# Mutating a minibinder against a Hyphomonas atlantica oxidoreductase

The target was an SDR family NAD(P)-dependent oxidoreductase from Hyphomonas atlantica, possibly just one domain of it.

Target sequence: MPDLKNKRALVTAAGQGIGRACVEHFAAAGAEVVACDINGETLAKLDVIDGITALKIDLTDADAITEVVAGLGVLDVLFNCAGFVEIGRAHV

Starting minibinder, 85 residues: MSKKKEDEEFILNIKIKKNKGGKKSIIIDAEEGEDEVLRYYNPFEEKFKSGKEVDEEGVYLRVKGTLKELAELITELASDFFSEN

Folding the sequences together gives this model.
């Protein structure tokens, strides 16, 4: 059983596909998950799950991503599935 | 023919990087891939083996599975990364 208790994860493109599946599995492993997507409707189904915080954000907006990452403080896991964008080179 | 969407398989290109900033953290970049042989290498202690060569700056993995299987794999990779000792 994977164990991510006391870890904070950021998942991009979290409203669907592999991003959504990872949010659910990370949270099931005990992580605090911040789930990001541009589509707030797909995120709403995640926001009711304990340990998941949904953020509607335009993942193509590098300034917005930088602000979100800076605001999260300590980030243990970055799962970036918004294409081949390397937004996850956090300075943590 | 597919009666269950959950049985649909995807090929995922995964790049795994360790944060060089001193704090132990993991970055997993994933994007949907095309038909390629899956192999991967776990640079964190070879806990999850790969037969494929990796970039000098990280591990490049190509994995095939259902969304559930892929998410389980990614979660295990993250868990194993922090469970070293």
């Amino acid at each position: 059983m994977p164990d991510l208790k006391n870890k904070r994860a950021l998942v991009t493109a979290a409203g669907q596909g592999i991003g959504r599946a990872c949010v659910e599995h990370f949270a099931a492993a005990g992580a605090e998950v911040v789930a990001c997507d541009i589509n707030g409707e797909t995120l709403a189904k995640l926001d009711v799950i304990d340990g998941i915080t949904a953020l509607k954000i335009d993942l193509t907006d590098a300034d917005a991503i930088t602000e979100v990452v800076a605001g999260l403080g300590v980030l243990d896991v970055l799962f970036n599935c918004a294409g081949f964008v390397e937004i996850g080179r956090a300075h943590v | 023919m597919s009666k269950k969407k959950e049985d649909e398989e995807f090929i995922l290109n995964i790049k795994i990087k360790k944060n060089k900033g001193g704090k132990k953290s993991i970055i997993i970049d994933a994007e949907e891939g095309e038909d390629e042989v899956l192999r991967y290498y776990n640079p964190f202690e070879e806990k999850f083996k790969s037969g494929k060569e990796v970039d000098e700056e990280g591990v490049y993995l190509r994995v095939k599975g259902t969304l559930k299987e892929l998410a389980e794999l990614i979660t295990e990779l993250a868990s194993d990364f922090f469970s070293e000792n």

The site comprised the target's N-terminal loop, a helix carrying Ile18 to Phe26, and a strand from Val77 to Asn80. The binder's second strand paired with that strand through backbone hydrogen bonds, while its third helix lay against the target's helix and loop. All structures and changes in binding described here were predicted, not measured.

Each mutant was made from, and compared with, the working design, meaning the best one up to that point.

## Mutant 1: Gly21Ala, Ile26Tyr, Ala71Ile

With alanine in place of Gly21, tyrosine in place of Ile26 and isoleucine in place of Ala71, the binder was predicted to bind far less tightly. Binder Ile26 had rested on target Val77, and binder Ala71 on target Ala21, Cys22 and His25. Larger side chains may have crowded these spots, but the mutant gave no reliable pose to inspect.

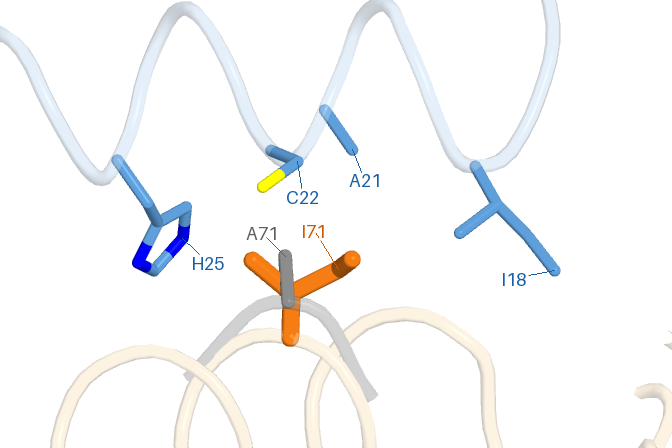
Isoleucine (orange) in place of binder Ala71 (gray), with target Ile18, Ala21, Cys22 and His25 (blue). Only one of the repeated predictions is pictured each time, with dashes for its possible hydrogen bonds; some don't hold up in repeat predictions, and the text doesn't count them.

## Mutant 2: Lys24His, Ile28Thr, Glu72Ser

Histidine in place of Lys24, threonine in place of Ile28 and serine in place of Glu72 were expected to weaken the complex. Binder position 28 lost its packing against target Phe79 and its backbone hydrogen bonds to target Leu78 and Asn80, and the neighbouring strand contacts loosened. The other mutated positions only grazed the target, so the smaller, polar threonine was the likeliest cause.

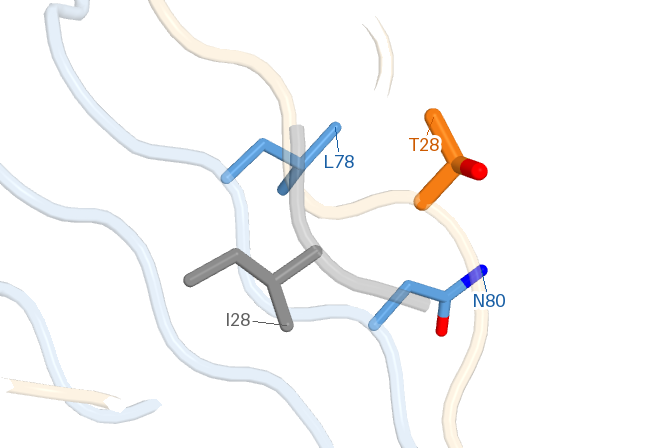
Threonine in place of binder Ile28, with target Leu78 and Asn80 and the old binder overlaid on the new pose.

## Mutant 3: Ile27Gln, Ala71Glu, Glu72Thr

The computed outcome of glutamine in place of Ile27, glutamate in place of Ala71 and threonine in place of Glu72 was a loss in target engagement. Binder Gln27 still lay against target Leu78. Binder Glu71 hydrogen-bonded to target His25 but left Cys22, and the pose shifted, suggesting that a carboxylate suited this largely nonpolar spot poorly.

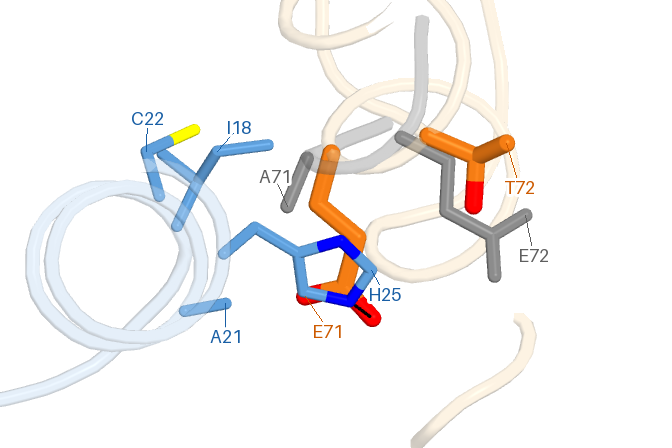
Glutamate and threonine in place of binder Ala71 and Glu72, with target Ile18, Ala21, Cys22 and His25.

## Mutant 4: Lys23Arg, Ala78Leu

With arginine in place of Lys23 and leucine in place of Ala78, the mutant was predicted to bind about as tightly as the working design. The leucine kept target Leu4 and also reached Phe26 and Val77, while the arginine lost the salt bridge to target Asp76. The two effects may have cancelled.

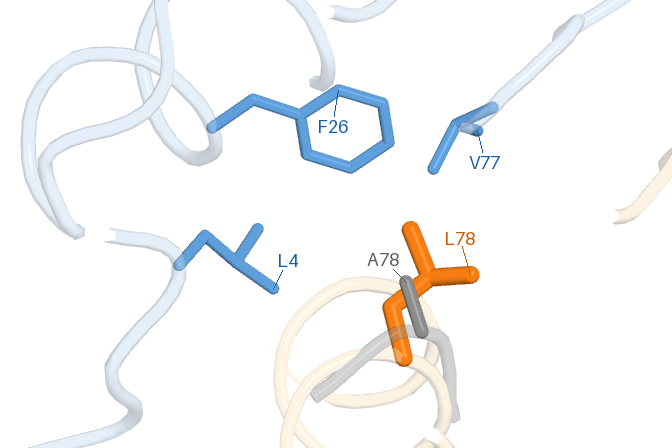
Leucine in place of binder Ala78, with target Leu4, Phe26 and Val77.

## Mutant 5: Met1Leu, Lys15Leu, Asp29Asn

Leucine in place of both Met1 and Lys15, with asparagine in place of Asp29, was expected to strengthen the complex. Binder positions 1 and 15 had no lasting target contact before or after, and position 29 still only brushed target Asn80. The pose shifted and brought binder Phe48 onto target Leu75, but the mutated residues' own contacts did not explain the gain. All three mutations were carried forward.

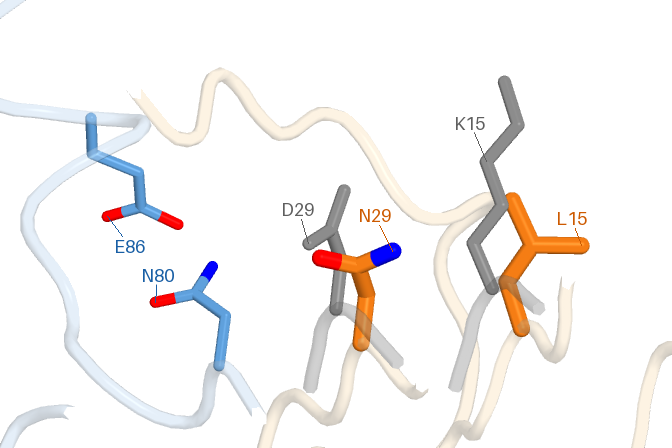
Asparagine and leucine in place of binder Asp29 and Lys15, with target Asn80 and Glu86.

## Mutant 6: Leu77Ile, Ser83Asn

The modelled outcome of isoleucine in place of Leu77 and asparagine in place of Ser83 was essentially no change in engagement. Binder position 77 stayed off the target. Binder Asn83 gained a hydrogen bond to the backbone of target Asp3, which perhaps only replaced one to water.

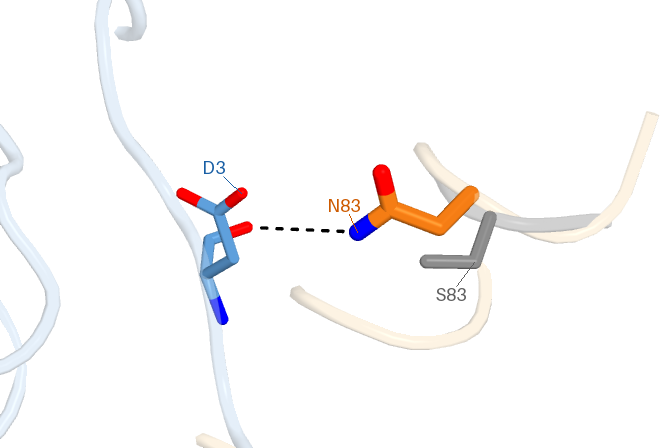
Asparagine in place of binder Ser83, with target Asp3.

## Mutant 7: Tyr41Trp, Ile74Glu

With tryptophan in place of Tyr41 and glutamate in place of Ile74, predicted binding was far weaker. Binder Ile74 had sat among target Ile18, Cys22, Phe26 and Phe79, and glutamate kept only Cys22 and Phe79. A charge in this hydrophobic cluster was probably costly, although the pose also shifted and binder position 41 traded target His91 for Ile65 and Phe84.

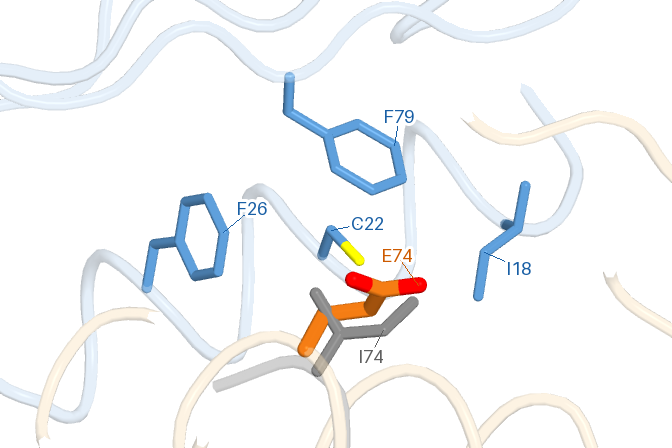
Glutamate in place of binder Ile74, with target Ile18, Cys22, Phe26 and Phe79.

## Mutant 8: Ile74Val, Ala78Glu

Valine in place of Ile74 and glutamate in place of Ala78 were expected to weaken the complex greatly. The shorter valine no longer reached target Ile18, and the glutamate left target Leu4 for Phe26 and Val77. Leucine had been tolerated at binder position 78, so charge seemed a likelier problem there than size.

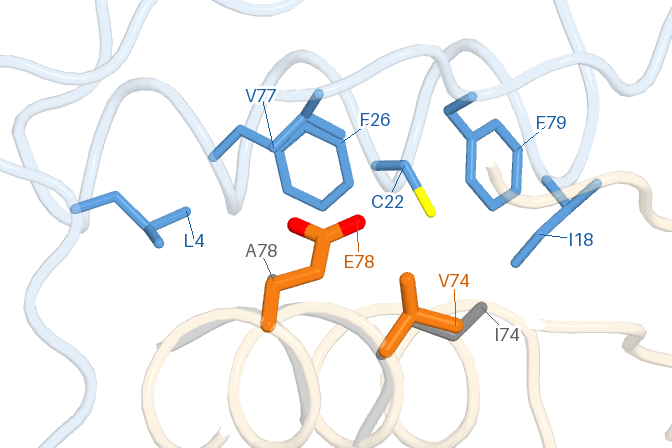
Valine and glutamate in place of binder Ile74 and Ala78, with target Leu4, Ile18, Cys22, Phe26, Val77 and Phe79.

## Mutant 9: Lys23Arg, Ile26Val, Leu67Ile

The computed outcome of arginine in place of Lys23, valine in place of Ile26 and isoleucine in place of Leu67 was a loss in engagement. Each kept its target partners, so local contacts offered no explanation. The pose did move, parting binder Phe48 from target Leu75.

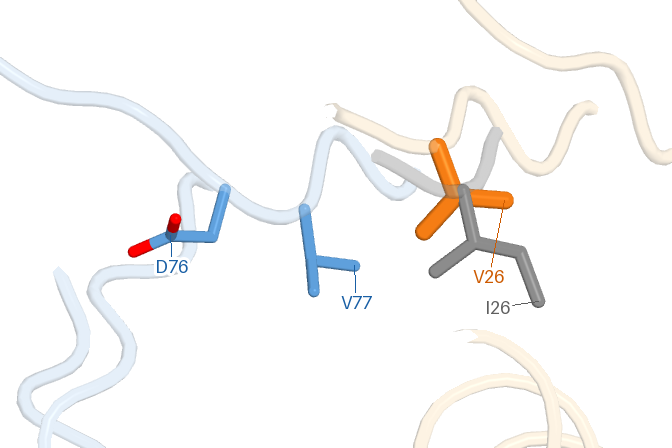
Valine in place of binder Ile26, with target Asp76 and Val77.

## Mutant 10: Asn29Glu, Pro43Glu

With glutamate in place of both Asn29 and Pro43, the binder was predicted to hold the target about as tightly as before. Binder position 43 let go of target Ile65. In possible compensation, binder Glu29 settled against target Asn80 and binder Lys23 formed a salt bridge with target Asp76.

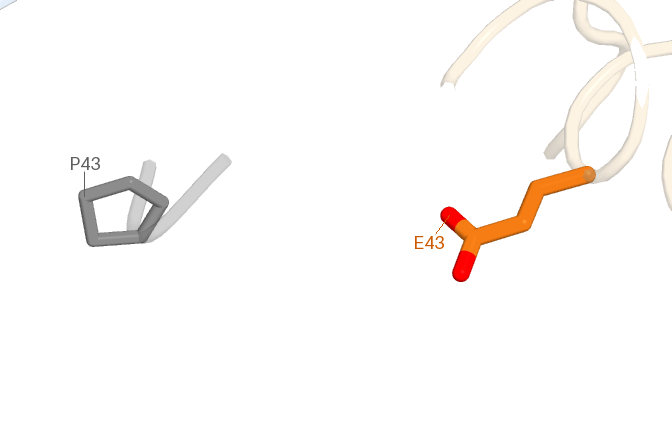
Glutamate in place of binder Pro43, with the old binder overlaid on the new pose and no target residue near enough to draw.

## Mutant 11: Lys23Arg, Leu67Ile, Ser83Asn

Arginine in place of Lys23, isoleucine in place of Leu67 and asparagine in place of Ser83 were expected to leave the complex about unchanged. The arginine added a salt bridge to target Asp76, the isoleucine kept target Gly17 and Ile18, and the asparagine again bonded to target Asp3. Mutant 9 had shared the first two mutations, which cast suspicion on its valine at binder position 26.

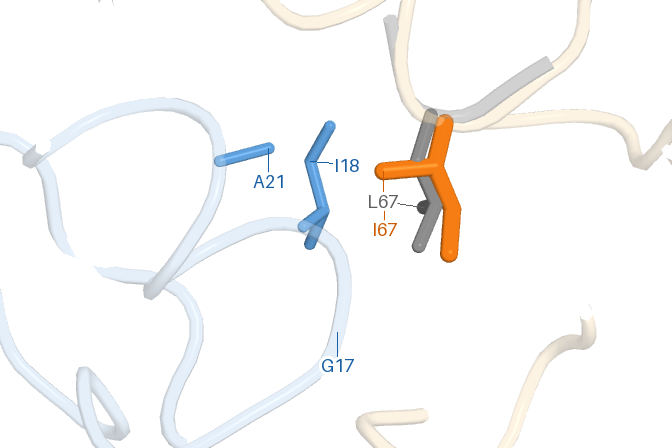
Isoleucine in place of binder Leu67, with target Gly17, Ile18 and Ala21.

## Mutant 12: Ser25Asn, Ala71Val

The modelled outcome of asparagine in place of Ser25 and valine in place of Ala71 was no appreciable change. The asparagine leaned on target Asp76, and the valine added target Ile18 to alanine's contacts, so a modest nonpolar enlargement appeared to fit. The pose shifted and binder Phe48 left target Leu75 without net cost.

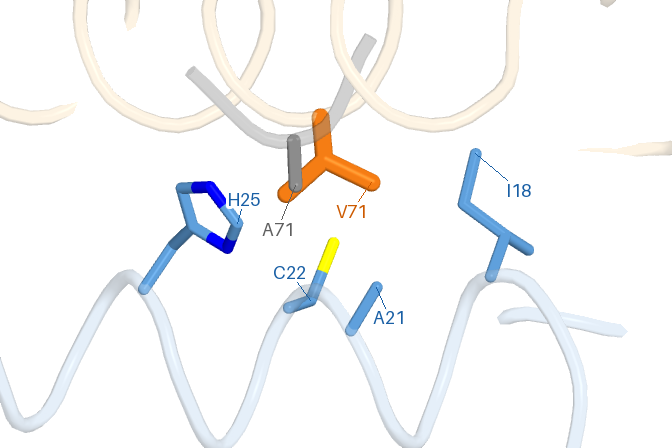
Valine in place of binder Ala71, with target Ile18, Ala21, Cys22 and His25.

## Mutant 13: Lys47Glu, Leu67Ala

With glutamate in place of Lys47 and alanine in place of Leu67, the binder was predicted to bind less tightly. Binder position 47 lost its hydrogen bond to target Thr66 and its packing against Val69. The short alanine kept target Ile18 but no longer covered Gly17. Either loss could have been responsible.

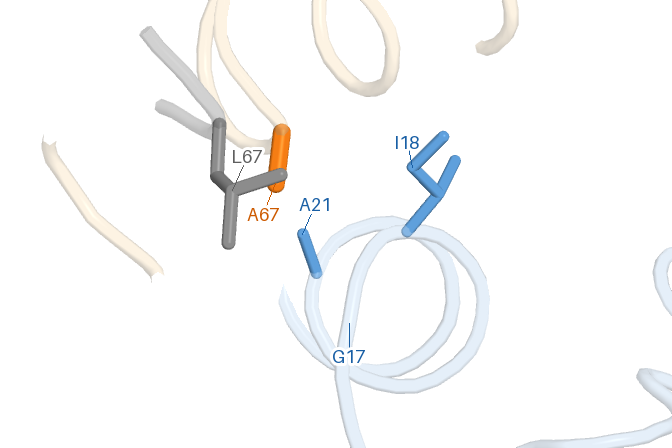
Alanine in place of binder Leu67, with target Gly17, Ile18 and Ala21.

## Mutant 14: Tyr40Met, Glu72Tyr

Methionine in place of Tyr40 and tyrosine in place of Glu72 were expected to strengthen the complex. Where glutamate had only skimmed target His25, binder Tyr72 packed against both target Pro2 and His25, plausibly because an aromatic face suits their rings. Binder Met40 made new, faint contact with target Asn80, Cys81 and Gly83. Elsewhere, binder Phe44 reached target Cys36, binder Glu45 met target Leu78, and binder Lys23 bridged to target Asp76. Both mutations joined the working design.

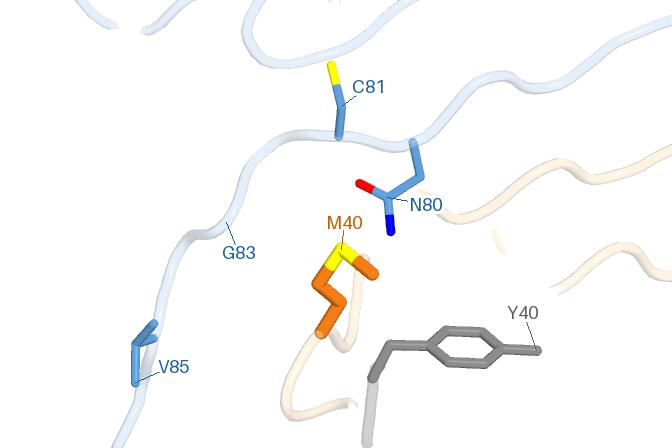
Methionine in place of binder Tyr40, with target Asn80, Cys81, Gly83 and Val85.

## Mutant 15: Gly21Asn, Ile26Val, Tyr72Glu

The computed outcome of asparagine in place of Gly21, valine in place of Ile26 and glutamate in place of Tyr72 was a large loss in engagement. Binder position 72 gave up target Pro2, and in the shifted pose binder Lys23 left target Val74 and Asp76. The valine kept its strand contacts. The asparagine had no steady partner, though replacing a flexible glycine may have strained the binder's loop.

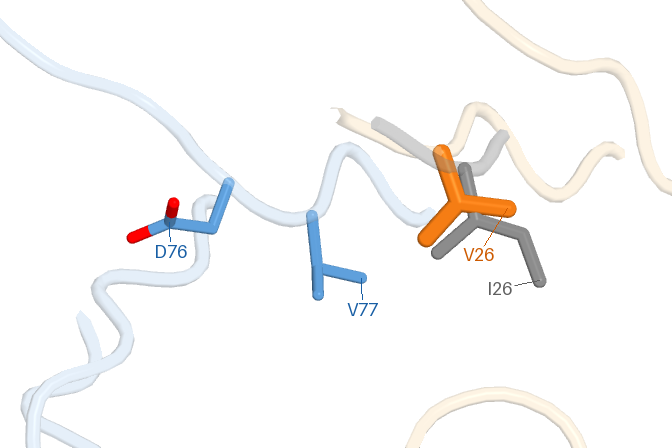
Valine in place of binder Ile26, with target Asp76 and Val77.

## Mutant 16: Phe10Met, Tyr72Glu

With methionine in place of Phe10 and glutamate in place of Tyr72, predicted binding was weaker. Binder position 10 had no steady target contact either way, whereas the glutamate lost target Pro2 and scarcely met His25. Binder residues 43 to 45 also shed contacts. Since binder Met40 was still present, this suggested that the tyrosine mattered in its own right.

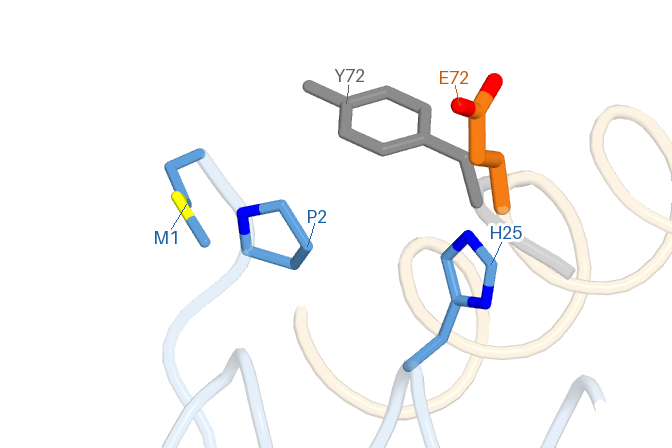
Glutamate in place of binder Tyr72, with target Met1, Pro2 and His25.

## Mutant 17: Met40Tyr, Lys52Ile, Tyr72Lys

Tyrosine in place of Met40, isoleucine in place of Lys52 and lysine in place of Tyr72 were expected to weaken the complex. Binder positions 40 and 52 had only faint contacts to lose. Lysine, like glutamate, failed to reproduce the packing against target Pro2 and His25, pointing to the missing ring more than to the sign of the charge.

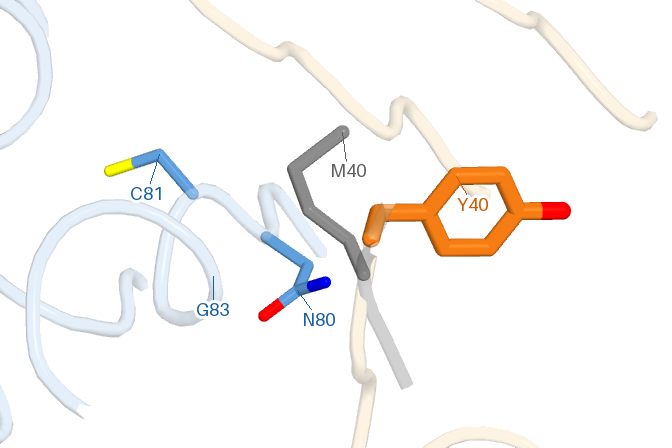
Tyrosine in place of binder Met40, with target Asn80, Cys81 and Gly83.

## Mutant 18: Lys23His, Phe48Tyr, Ala78Leu

The modelled outcome of histidine in place of Lys23, tyrosine in place of Phe48 and leucine in place of Ala78 was a large loss in engagement. Binder Phe48 had lain along target Leu75 to Leu78, but tyrosine found no stable contact in the altered pose, perhaps because its hydroxyl was hard to bury. The histidine also lost the salt bridge to target Asp76. The leucine repeated its contacts from mutant 4 and seemed the least likely cause.

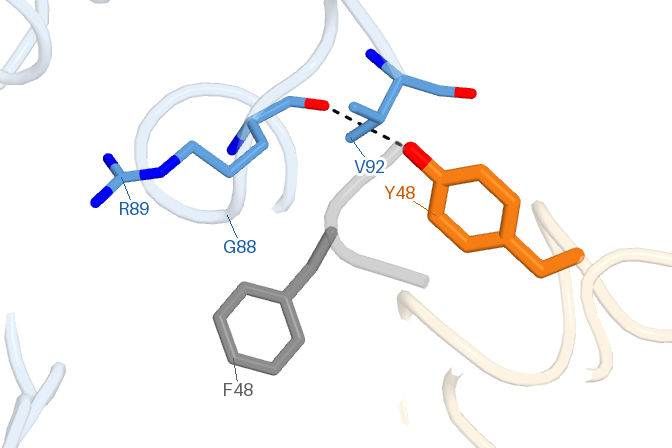
Tyrosine in place of binder Phe48, with target Gly88, Arg89 and Val92 and the old binder overlaid on the new pose.

## The final design

Mutant 14 was the best overall and was predicted to bind far better than the starting design. It carried leucine in place of Met1 and Lys15, asparagine in place of Asp29, methionine in place of Tyr40 and tyrosine in place of Glu72.

Final sequence: LSKKKEDEEFILNILIKKNKGGKKSIIINAEEGEDEVLRMYNPFEEKFKSGKEVDEEGVYLRVKGTLKELAYLITELASDFFSEN

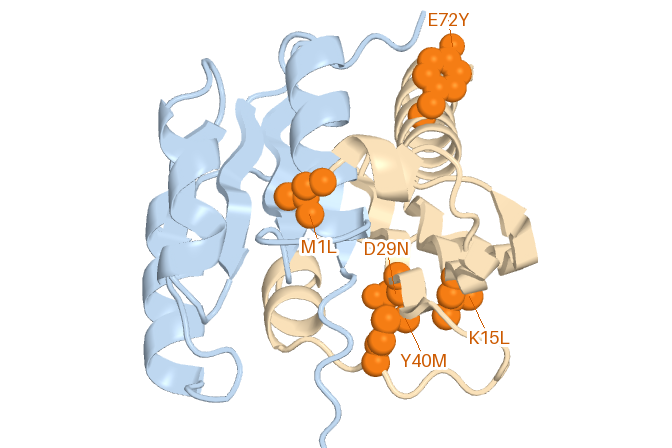
The final complex, with the target pale blue, the binder pale orange and side chains that differ from the start as orange spheres.

## What this target wants from a binder

The final interface was modelled with confidence and rested mainly on three binder elements. Mutations always came in groups, so the preferences at single positions remained inferences.

On the binder's second strand, the predictions favored isoleucine at positions 26 and 28, covering target Val77 and Phe79 while the backbone paired with target Asp76, Leu78 and Asn80. In the preceding loop, lysine or arginine at binder position 23 could bridge to target Asp76.

On the third helix, they favored leucine or isoleucine at 67, a small nonpolar residue at 71, isoleucine at 74 and alanine or leucine at 78, all facing hydrophobic target surface. Tyrosine at 72 extended the packing to target Pro2 and His25.

On the second helix, they favored keeping binder Lys47 and Phe48. Binder Phe44, never mutated, filled a broad hydrophobic patch that included target Leu10, Ile57, Ile65 and Leu78.

The predictions disfavored mutants with glutamate at binder positions 47, 71, 74 or 78, a charged residue at 72, shorter side chains at 26, 28, 67 or 74, tyrosine at 26 or 48, or a replacement for binder Gly21. Added hydrogen bonds at the rim brought no evident predicted gain, and well-fitted nonpolar packing around an intact strand pairing appeared to count for more.